# Swapping side chains on a minibinder for an N-acetylmuramidase domain-containing protein

We begin with a helical minibinder of 87 residues, which rests its third and fourth helices against our target, an N-acetylmuramidase domain-containing protein. Every structure and binding effect here is computed, and none is measured.

The target sequence: MDLLTDADYEEVANELGCESKALKAVGIKETKDQSFYIHLGDHVPKILFERHYFHKLTNGKYDDNPDISNKSSFTKYGSYAKQYERLIKAYALSPREALMSASWGKFQVMGANMHSDKLSIEDILYKISHSEKNHLITLKGYLLKNKNALDALKSKKWDSFALYYNGSGYKKNNYDVLIKEIYEKL

The starting binder: DDEDFEELKSELLAASSSLPESFRKLTDDIFDVVDRGGSDDDFDEIIAAVYELYRSSGFSDDDDPNGPSARRFIRRSMLLIIIARAR

Backbone model:
Amino acid sequence: MDLLTDADYEEVANELGCESKALKAVGIKETKDQSFYIHLGDHVPKILFERHYFHKLTNGKYDDNPDISNKSSFTKYGSYAKQYERLIKAYALSPREALMSASWGKFQVMGANMHSDKLSIEDILYKISHSEKNHLITLKGYLLKNKNALDALKSKKWDSFALYYNGSGYKKNNYDVLIKEIYEKL
Amino acid sequence: DDEDFEELKSELLAASSSLPESFRKLTDDIFDVVDRGGSDDDFDEIIAAVYELYRSSGFSDDDDPNGPSARRFIRRSMLLIIIARAR
Repeated sequence: MDLLTDADYEEVANELGCESKALKAVGIKETKDQSFYIHLGDHVPKILFERHYFHKLTNGKYDDNPDISNKSSFTKYGSYAKQYERLIKAYALSPREALMSASWGKFQVMGANMHSDKLSIEDILYKISHSEKNHLITLKGYLLKNKNALDALKSKKWDSFALYYNGSGYKKNNYDVLIKEIYEKL
Repeated sequence: DDEDFEELKSELLAASSSLPESFRKLTDDIFDVVDRGGSDDDFDEIIAAVYELYRSSGFSDDDDPNGPSARRFIRRSMLLIIIARAR
């Protein structure tokens, strides 16, 4: 299990043109700096399964299973243990769409946002399974494609970052206030 | 790399050891597919079998004493299958 180091954060921050503390703040805000379910004796990446993404990506085909497919984004996630139960049920029905419908690892990058011209989502998930550094590399790849989020992170405009990275509902969980507080304590 | 993959297999065996024999037998089926590099159909079949066994076991109930072990089995089998399929 390869864990992130301060040098890893500095390297990626330099490539992105942002502060390493800003990247650290994202990981702390998203998962309380927890990349894996290590406390349960597991080395699996931390996930949240997004039922409304599965609904959208499968065109509602599985809406008779509201525990995995629901057009409403208001549903509560439940416990972290529950997330893989949802994932395996969805994966058994529509594998690629199920993987795309979860957010993965320390920085909670959406599976739908992970692929590149050269690497499939499955290739990336293989890389993140045993390496926290690859969680950060995945975040880098996403930020390079989401210039508004990257620019907001570079300028430390936390309300803008929350909008572009977390989404239009960011005020429900005070994302911008909380990530700013985390950054200021680092 | 290969050491990390064998660790995942070992962790799945450990998770299955406290569960009924059907879970251990399914673990053997998973290893058969994973070790030989099965087709997409082979992987679809074993992931469906994992979910079906879990669901039919009654261990998904939060207060079941086997619940924690069954949930570990789900997480570990899922990760192993995803990684093996990507190889």

In the middle of the interface, binder residues I47, V50, Y51, I74 and M78 gather around target I88, with I47 and M78 also reaching target Y91. Binder R75 and R76 form salt bridges with D42 in a target loop, and binder Y54 hydrogen-bonds to target E85. The binder's first helix adds contacts with target H43 and H130.

Each round makes one or two swaps in the best binder so far, which we'll call the baseline.

## Round 1: I83→Q and R87→F

Binder I83, late in helix 4, leans on target Y126, while R87, at the end of the chain, has no steady partner. Evaluating the pair suggests poorer binding to the target, so we keep the starting design.

The variant cannot be placed with confidence. Glutamine may suit the tyrosine ring less well than a nonpolar side chain does, but we can't separate that from the added phenylalanine.

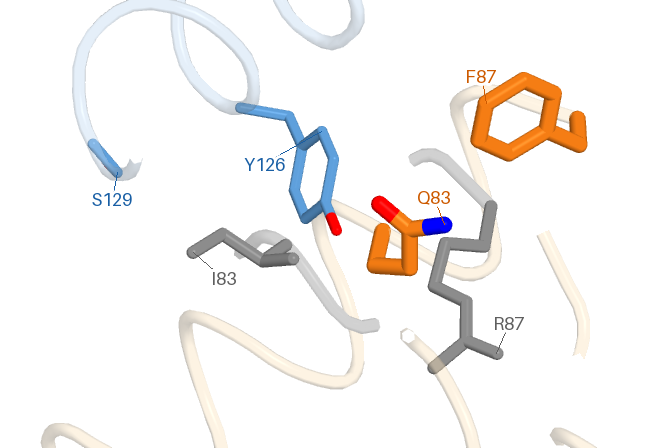
I83→Q and R87→F with target Y126 and S129, showing old side chains in gray, new ones in orange and target residues in blue. In every panel, a dashed line is a polar contact in that particular model; the discussion ignores those that don't recur across predictions.

## Round 2: S77→F and A86→Y

Two small residues on helix 4 become aromatic. Binder S77 has no consistent contact, and A86 sits against target E122. Binding after these swaps is predicted to be weaker, and we keep neither.

No reliable pose emerges. Either ring could be too bulky for its surroundings.

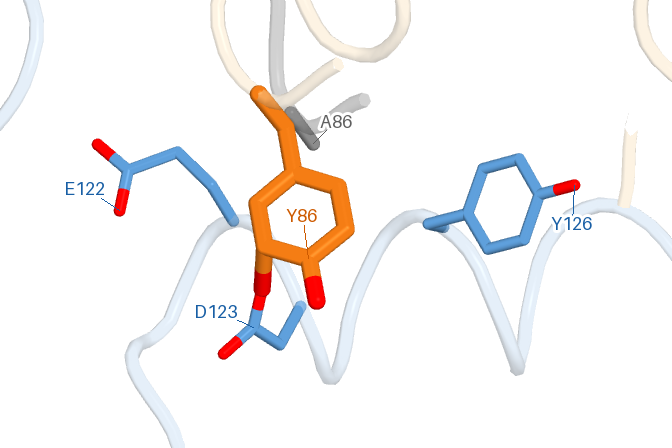
A86→Y with target E122, D123 and Y126.

## Round 3: E11→N

On helix 1, binder E11 hydrogen-bonds to target H43. Asparagine is shorter and uncharged. Relative to the baseline, E11→N strengthens the predicted association, and we carry it forward.

Notice that N11 has no steady contact with the target. We have lost a hydrogen bond, so the contacts don't explain the gain.

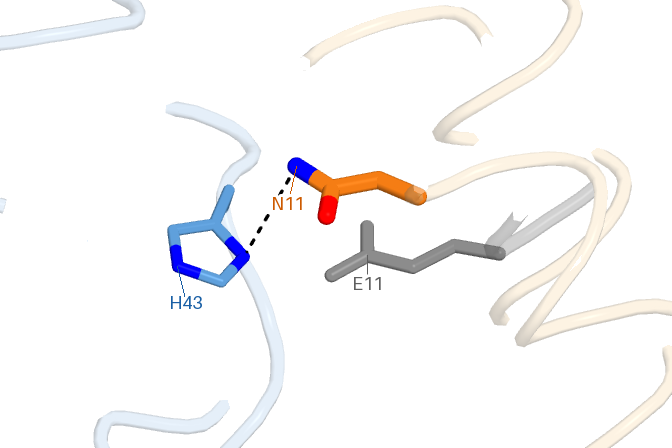
E11→N with target H43.

## Round 4: R72→G and I82→F

Back on helix 4, binder R72 lies against target D42, and I82 nestles against target Y91 and L99. Per the model, these swaps probably impair recognition severely, so both are dropped.

There is no trustworthy pose to inspect. Glycine tends to loosen a helix, and phenylalanine may overfill the space that isoleucine occupies. Either could be responsible.

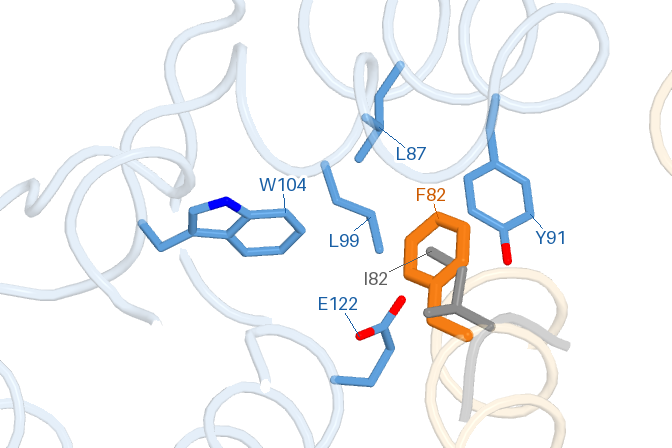
I82→F with target L87, Y91, L99, W104 and E122.

## Round 5: D1→E

The binder's first residue has a backbone hydrogen bond with target Y126, and the swap lengthens its side chain by one carbon. The modelled complex holds together about as tightly as the baseline, which stays in place.

E1 shows no lasting contact, suggesting that this bond at the tip of the chain contributes little.

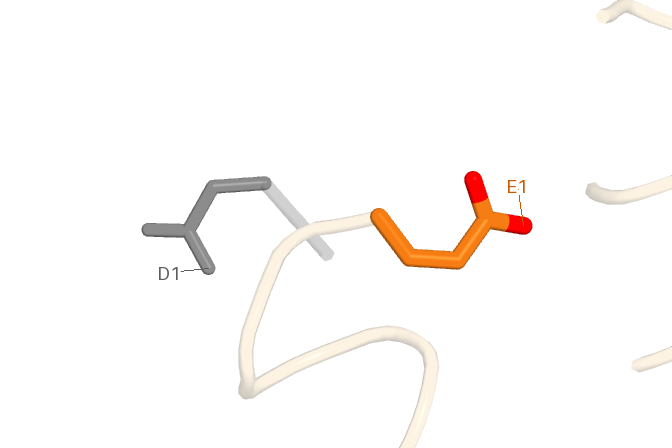
D1→E, with the old binder laid onto the new pose and no target residue close enough to draw.

## Round 6: L8→K and S60→F

Binder L8, on helix 1, touches target Y126 and H130, while S60 sits in a loop without a regular partner. The calculation suggests far poorer binding, and we set the pair aside.

The variant's position is uncertain. Trading leucine's nonpolar contact with two rings for a charge is a plausible cost, though the loop swap may matter too.

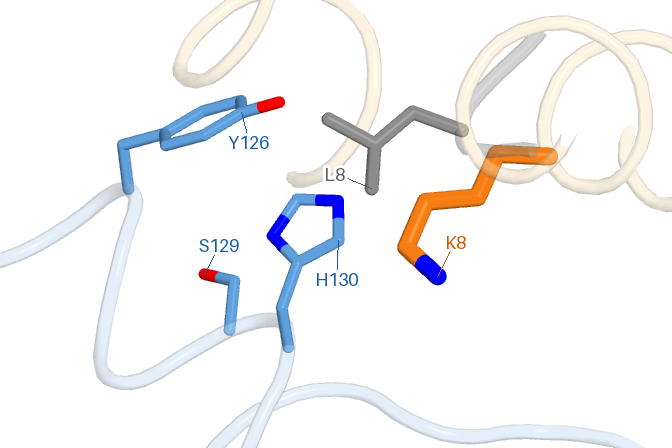
L8→K with target Y126, S129 and H130.

## Round 7: N11→Q and R85→L

Binder N11 has no stable contact, and R85, on helix 4, only grazes target Y91. Binding after these swaps is predicted to be much weaker, so the baseline stands.

We get no dependable pose, and such sparse contacts don't account for so large a loss.

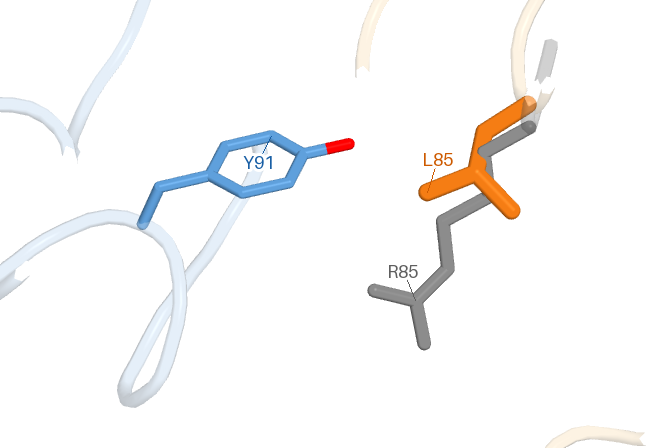
R85→L with target Y91, the variant laid onto the earlier design's pose.

## Round 8: I82→V and R85→Q

Here we shorten binder I82, which meets target Y91 and L99, and neutralize R85, which brushes that same tyrosine. Relative to the baseline, the pair greatly weakens the computed association and is not kept.

The complex isn't confidently modelled. Valine may fall short of the nonpolar surface that isoleucine reaches. Together with round 4, that hints at a size preference at binder position 82, but both tests include a second swap.

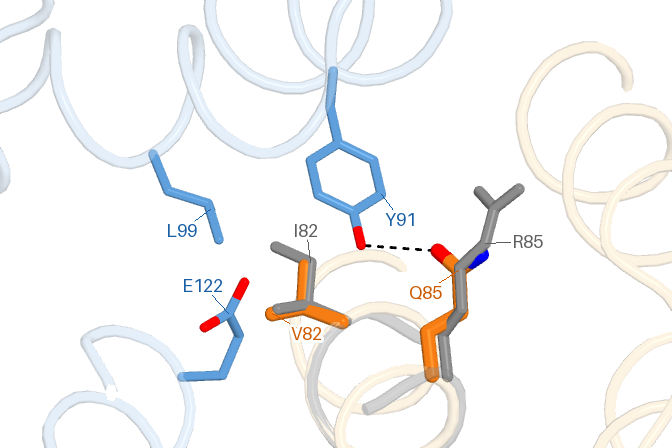
I82→V and R85→Q with target Y91, L99 and E122.

## Round 9: N11→L and R72→N

Binder N11, without a steady partner, turns nonpolar, and R72, beside target D42, loses its charge. Per the model, recognition probably suffers badly, and we keep the baseline.

Without a credible pose we can only infer. Asparagine, like glycine earlier, removes a positive charge near an acid and favors a helix less than arginine does. The leucine's share is unknown.

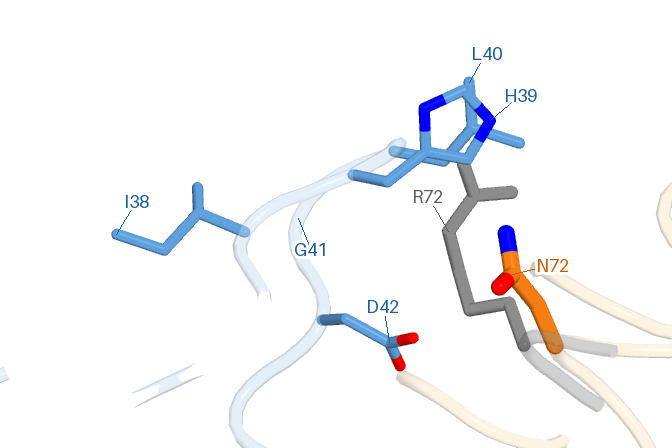
R72→N with target I38, H39, L40, G41 and D42.

## Round 10: Y51→K and I83→E

Binder Y51, on helix 3, covers target I88 and K89, and binder I83 meets target Y126. This complex is predicted to bind far less tightly than the baseline, so neither swap stays.

No clear arrangement emerges. Both swaps put charges at packing positions, and the new lysine may also be repelled by target K89.

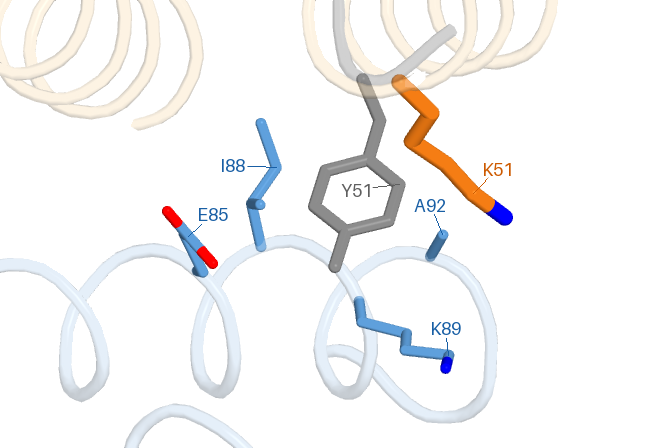
Y51→K with target E85, I88, K89 and A92, the variant laid onto the earlier design's pose.

## Round 11: Y54→R

Binder Y54, on helix 3, both rests on target E85 and hydrogen-bonds to it. Arginine offers that acid a positive charge. Evaluating the swap suggests much poorer binding, and tyrosine stays.

We have no reliable pose, but this time the loss belongs to a single swap. The ring probably supplies a shape and a well-placed hydroxyl that an opposite charge cannot replace.

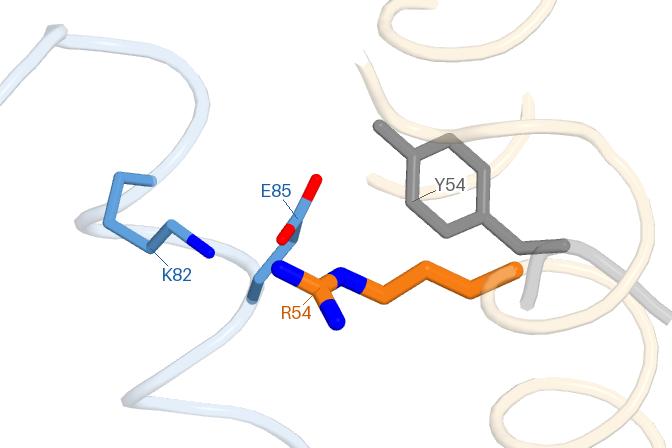
Y54→R with target K82 and E85, the variant laid onto the earlier design's pose.

## Round 12: R72→N and I74→H

On helix 4, binder R72 contacts target D42, and I74 presses on target I88. Computed binding after the pair is far weaker, and we discard it.

Again the placement is uncertain. A polar histidine may disturb the nonpolar cluster around target I88. However, R72→N also appears in round 9's loss, so we can't single out the histidine.

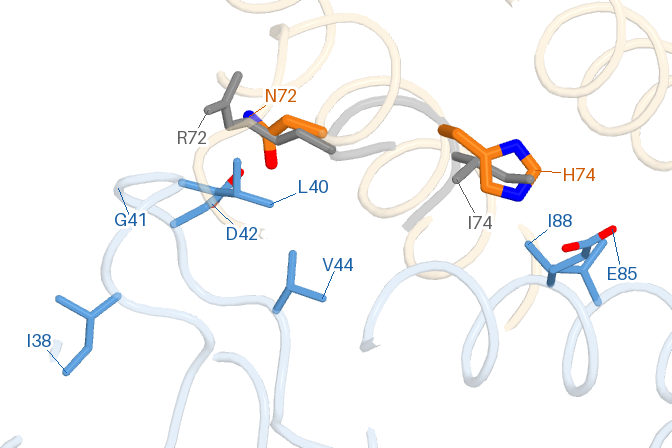
R72→N and I74→H with target residues including D42, V44, E85 and I88.

## Round 13: R76→P and L79→M

In the baseline, binder R76 hydrogen-bonds to the backbone of target G41, and L79 lies against target V44 and P45. These swaps sharply weaken the predicted association, so the baseline is unchanged.

There is no convincing pose. Proline is the natural suspect, since it removes arginine's hydrogen-bond donors and can kink helix 4, but methionine isn't tested alone.

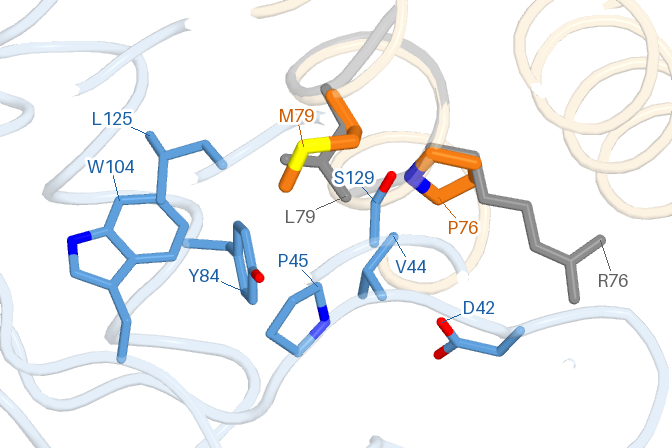
R76→P and L79→M with target residues including D42, V44 and P45.

## Round 14: F43→L and I47→A

Both swaps shrink side chains on helix 3. Binder F43 has no persistent target contact, whereas I47 touches target I88, Y91 and A92. Per the model, the pair probably enhances recognition, and it becomes our baseline.

L43 still has no steady partner, and A47 retains only target Y91. Elsewhere, binder D44 now meets target P95, binder I74 reaches target Y84, and binder D62 forms a salt bridge with target K82. Meanwhile, target H130 loses a backbone hydrogen bond with binder D4 and its contact with L8, and binder I82 leaves target Y91. Less bulk may let the binder settle differently, though neither swap can claim the credit alone.

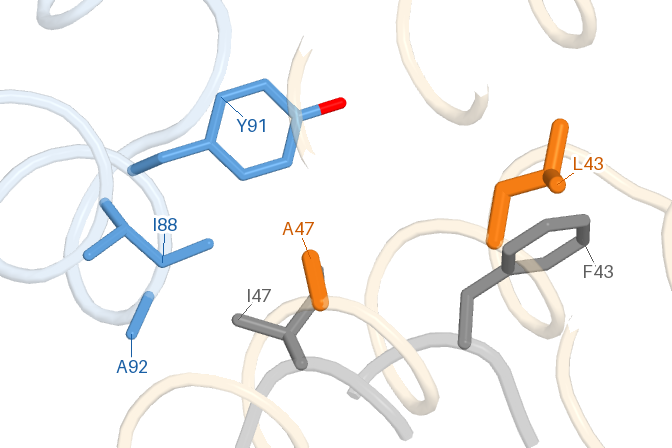
F43→L and I47→A with target I88, Y91 and A92.

## Round 15: A86→W

Binder A86, still against target E122, now takes the largest side chain available. The resulting complex is expected to bind far less tightly than the baseline, so we keep alanine.

The variant can't be positioned reliably. Crowding is the likely reason, and that would also fit the tyrosine in round 2.

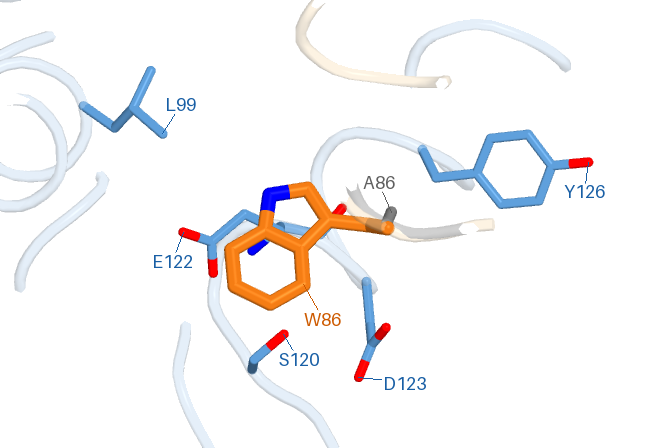
A86→W with target L99, S120, E122, D123 and Y126, the variant laid onto the earlier design's pose.

## Round 16: N11→E and D44→A

Binder N11, with no regular contact, returns to glutamate, while D44, on helix 3 against target P95, becomes alanine. The calculation suggests far better binding, and both swaps go forward.

E11 just brushes target H43, and A44 lightly touches target Y91, A92 and P95. Binder A47 gains contact with target I88 and A92, and binder I74 with target E85. Removing a charge beside a largely nonpolar patch may help helix 3 seat itself. Glutamate fares worse than asparagine in round 3, which supports that reading, but D44→A is not isolated.

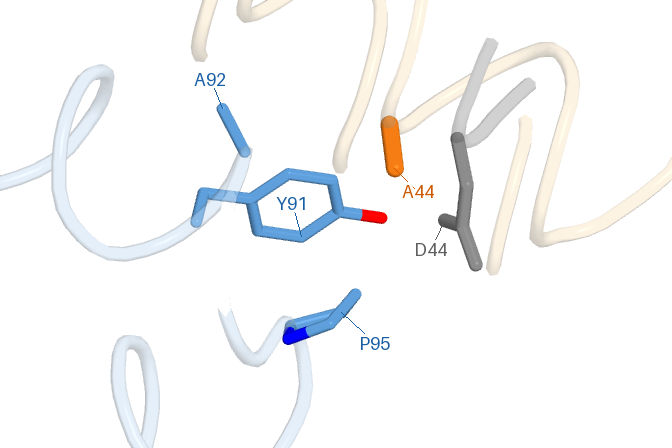
D44→A with target Y91, A92 and P95.

## Round 17: I83→A and R85→S

Binder I83 rests on target Y126. In this baseline, binder R85 lies against target Y91 and E122, with a hydrogen bond to the first and a salt bridge to the second. Binding after the swaps is predicted to be stronger, and we keep both.

A83 still meets target Y126, while S85 only skims arginine's former partners. The contacts don't explain the improvement, although smaller side chains might let this end of the helix fit more easily.

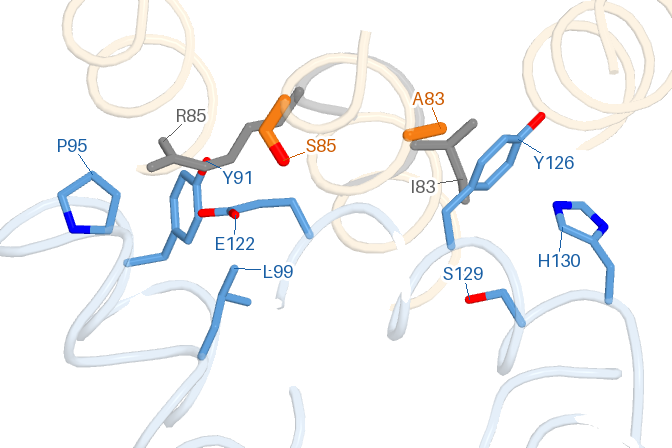
I83→A and R85→S with target residues including Y91, E122 and Y126.

## What this target wants from a binder

The best design overall is the one from round 17: DDEDFEELKSELLAASSSLPESFRKLTDDIFDVVDRGGSDDDLAEIAAAVYELYRSSGFSDDDDPNGPSARRFIRRSMLLIIAASAR

It differs from the start by F43→L, D44→A, I47→A, I83→A and R85→S. Its predicted binding is far better, and its interface is modelled with confidence.

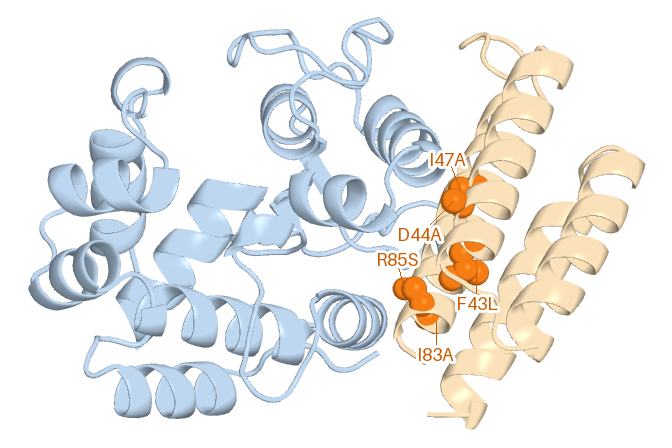
The whole final complex, with the target in pale blue, the binder in pale orange and side chains that differ from the start as orange spheres.

So what should we take away? The predictions favor a nonpolar core around target I88 and Y91, supplied by binder A47, V50, Y51, I74 and M78. They favor tyrosine over arginine at binder position 54, facing target E85. The best design also keeps binder arginines 72, 75 and 76 around target D42, binder L8 against target Y126 and H130, and binder I82 against target L99, W104 and L125. Support for those last choices comes from modelled contacts and paired swaps.

Around those anchors, the predictions favor small side chains: alanine at binder positions 44, 47, 83 and 86, and serine at 85, though only position 86 is tested alone. They argue against a bulky ring there and, more tentatively, against charges at nonpolar contacts and glycine or proline within helix 4.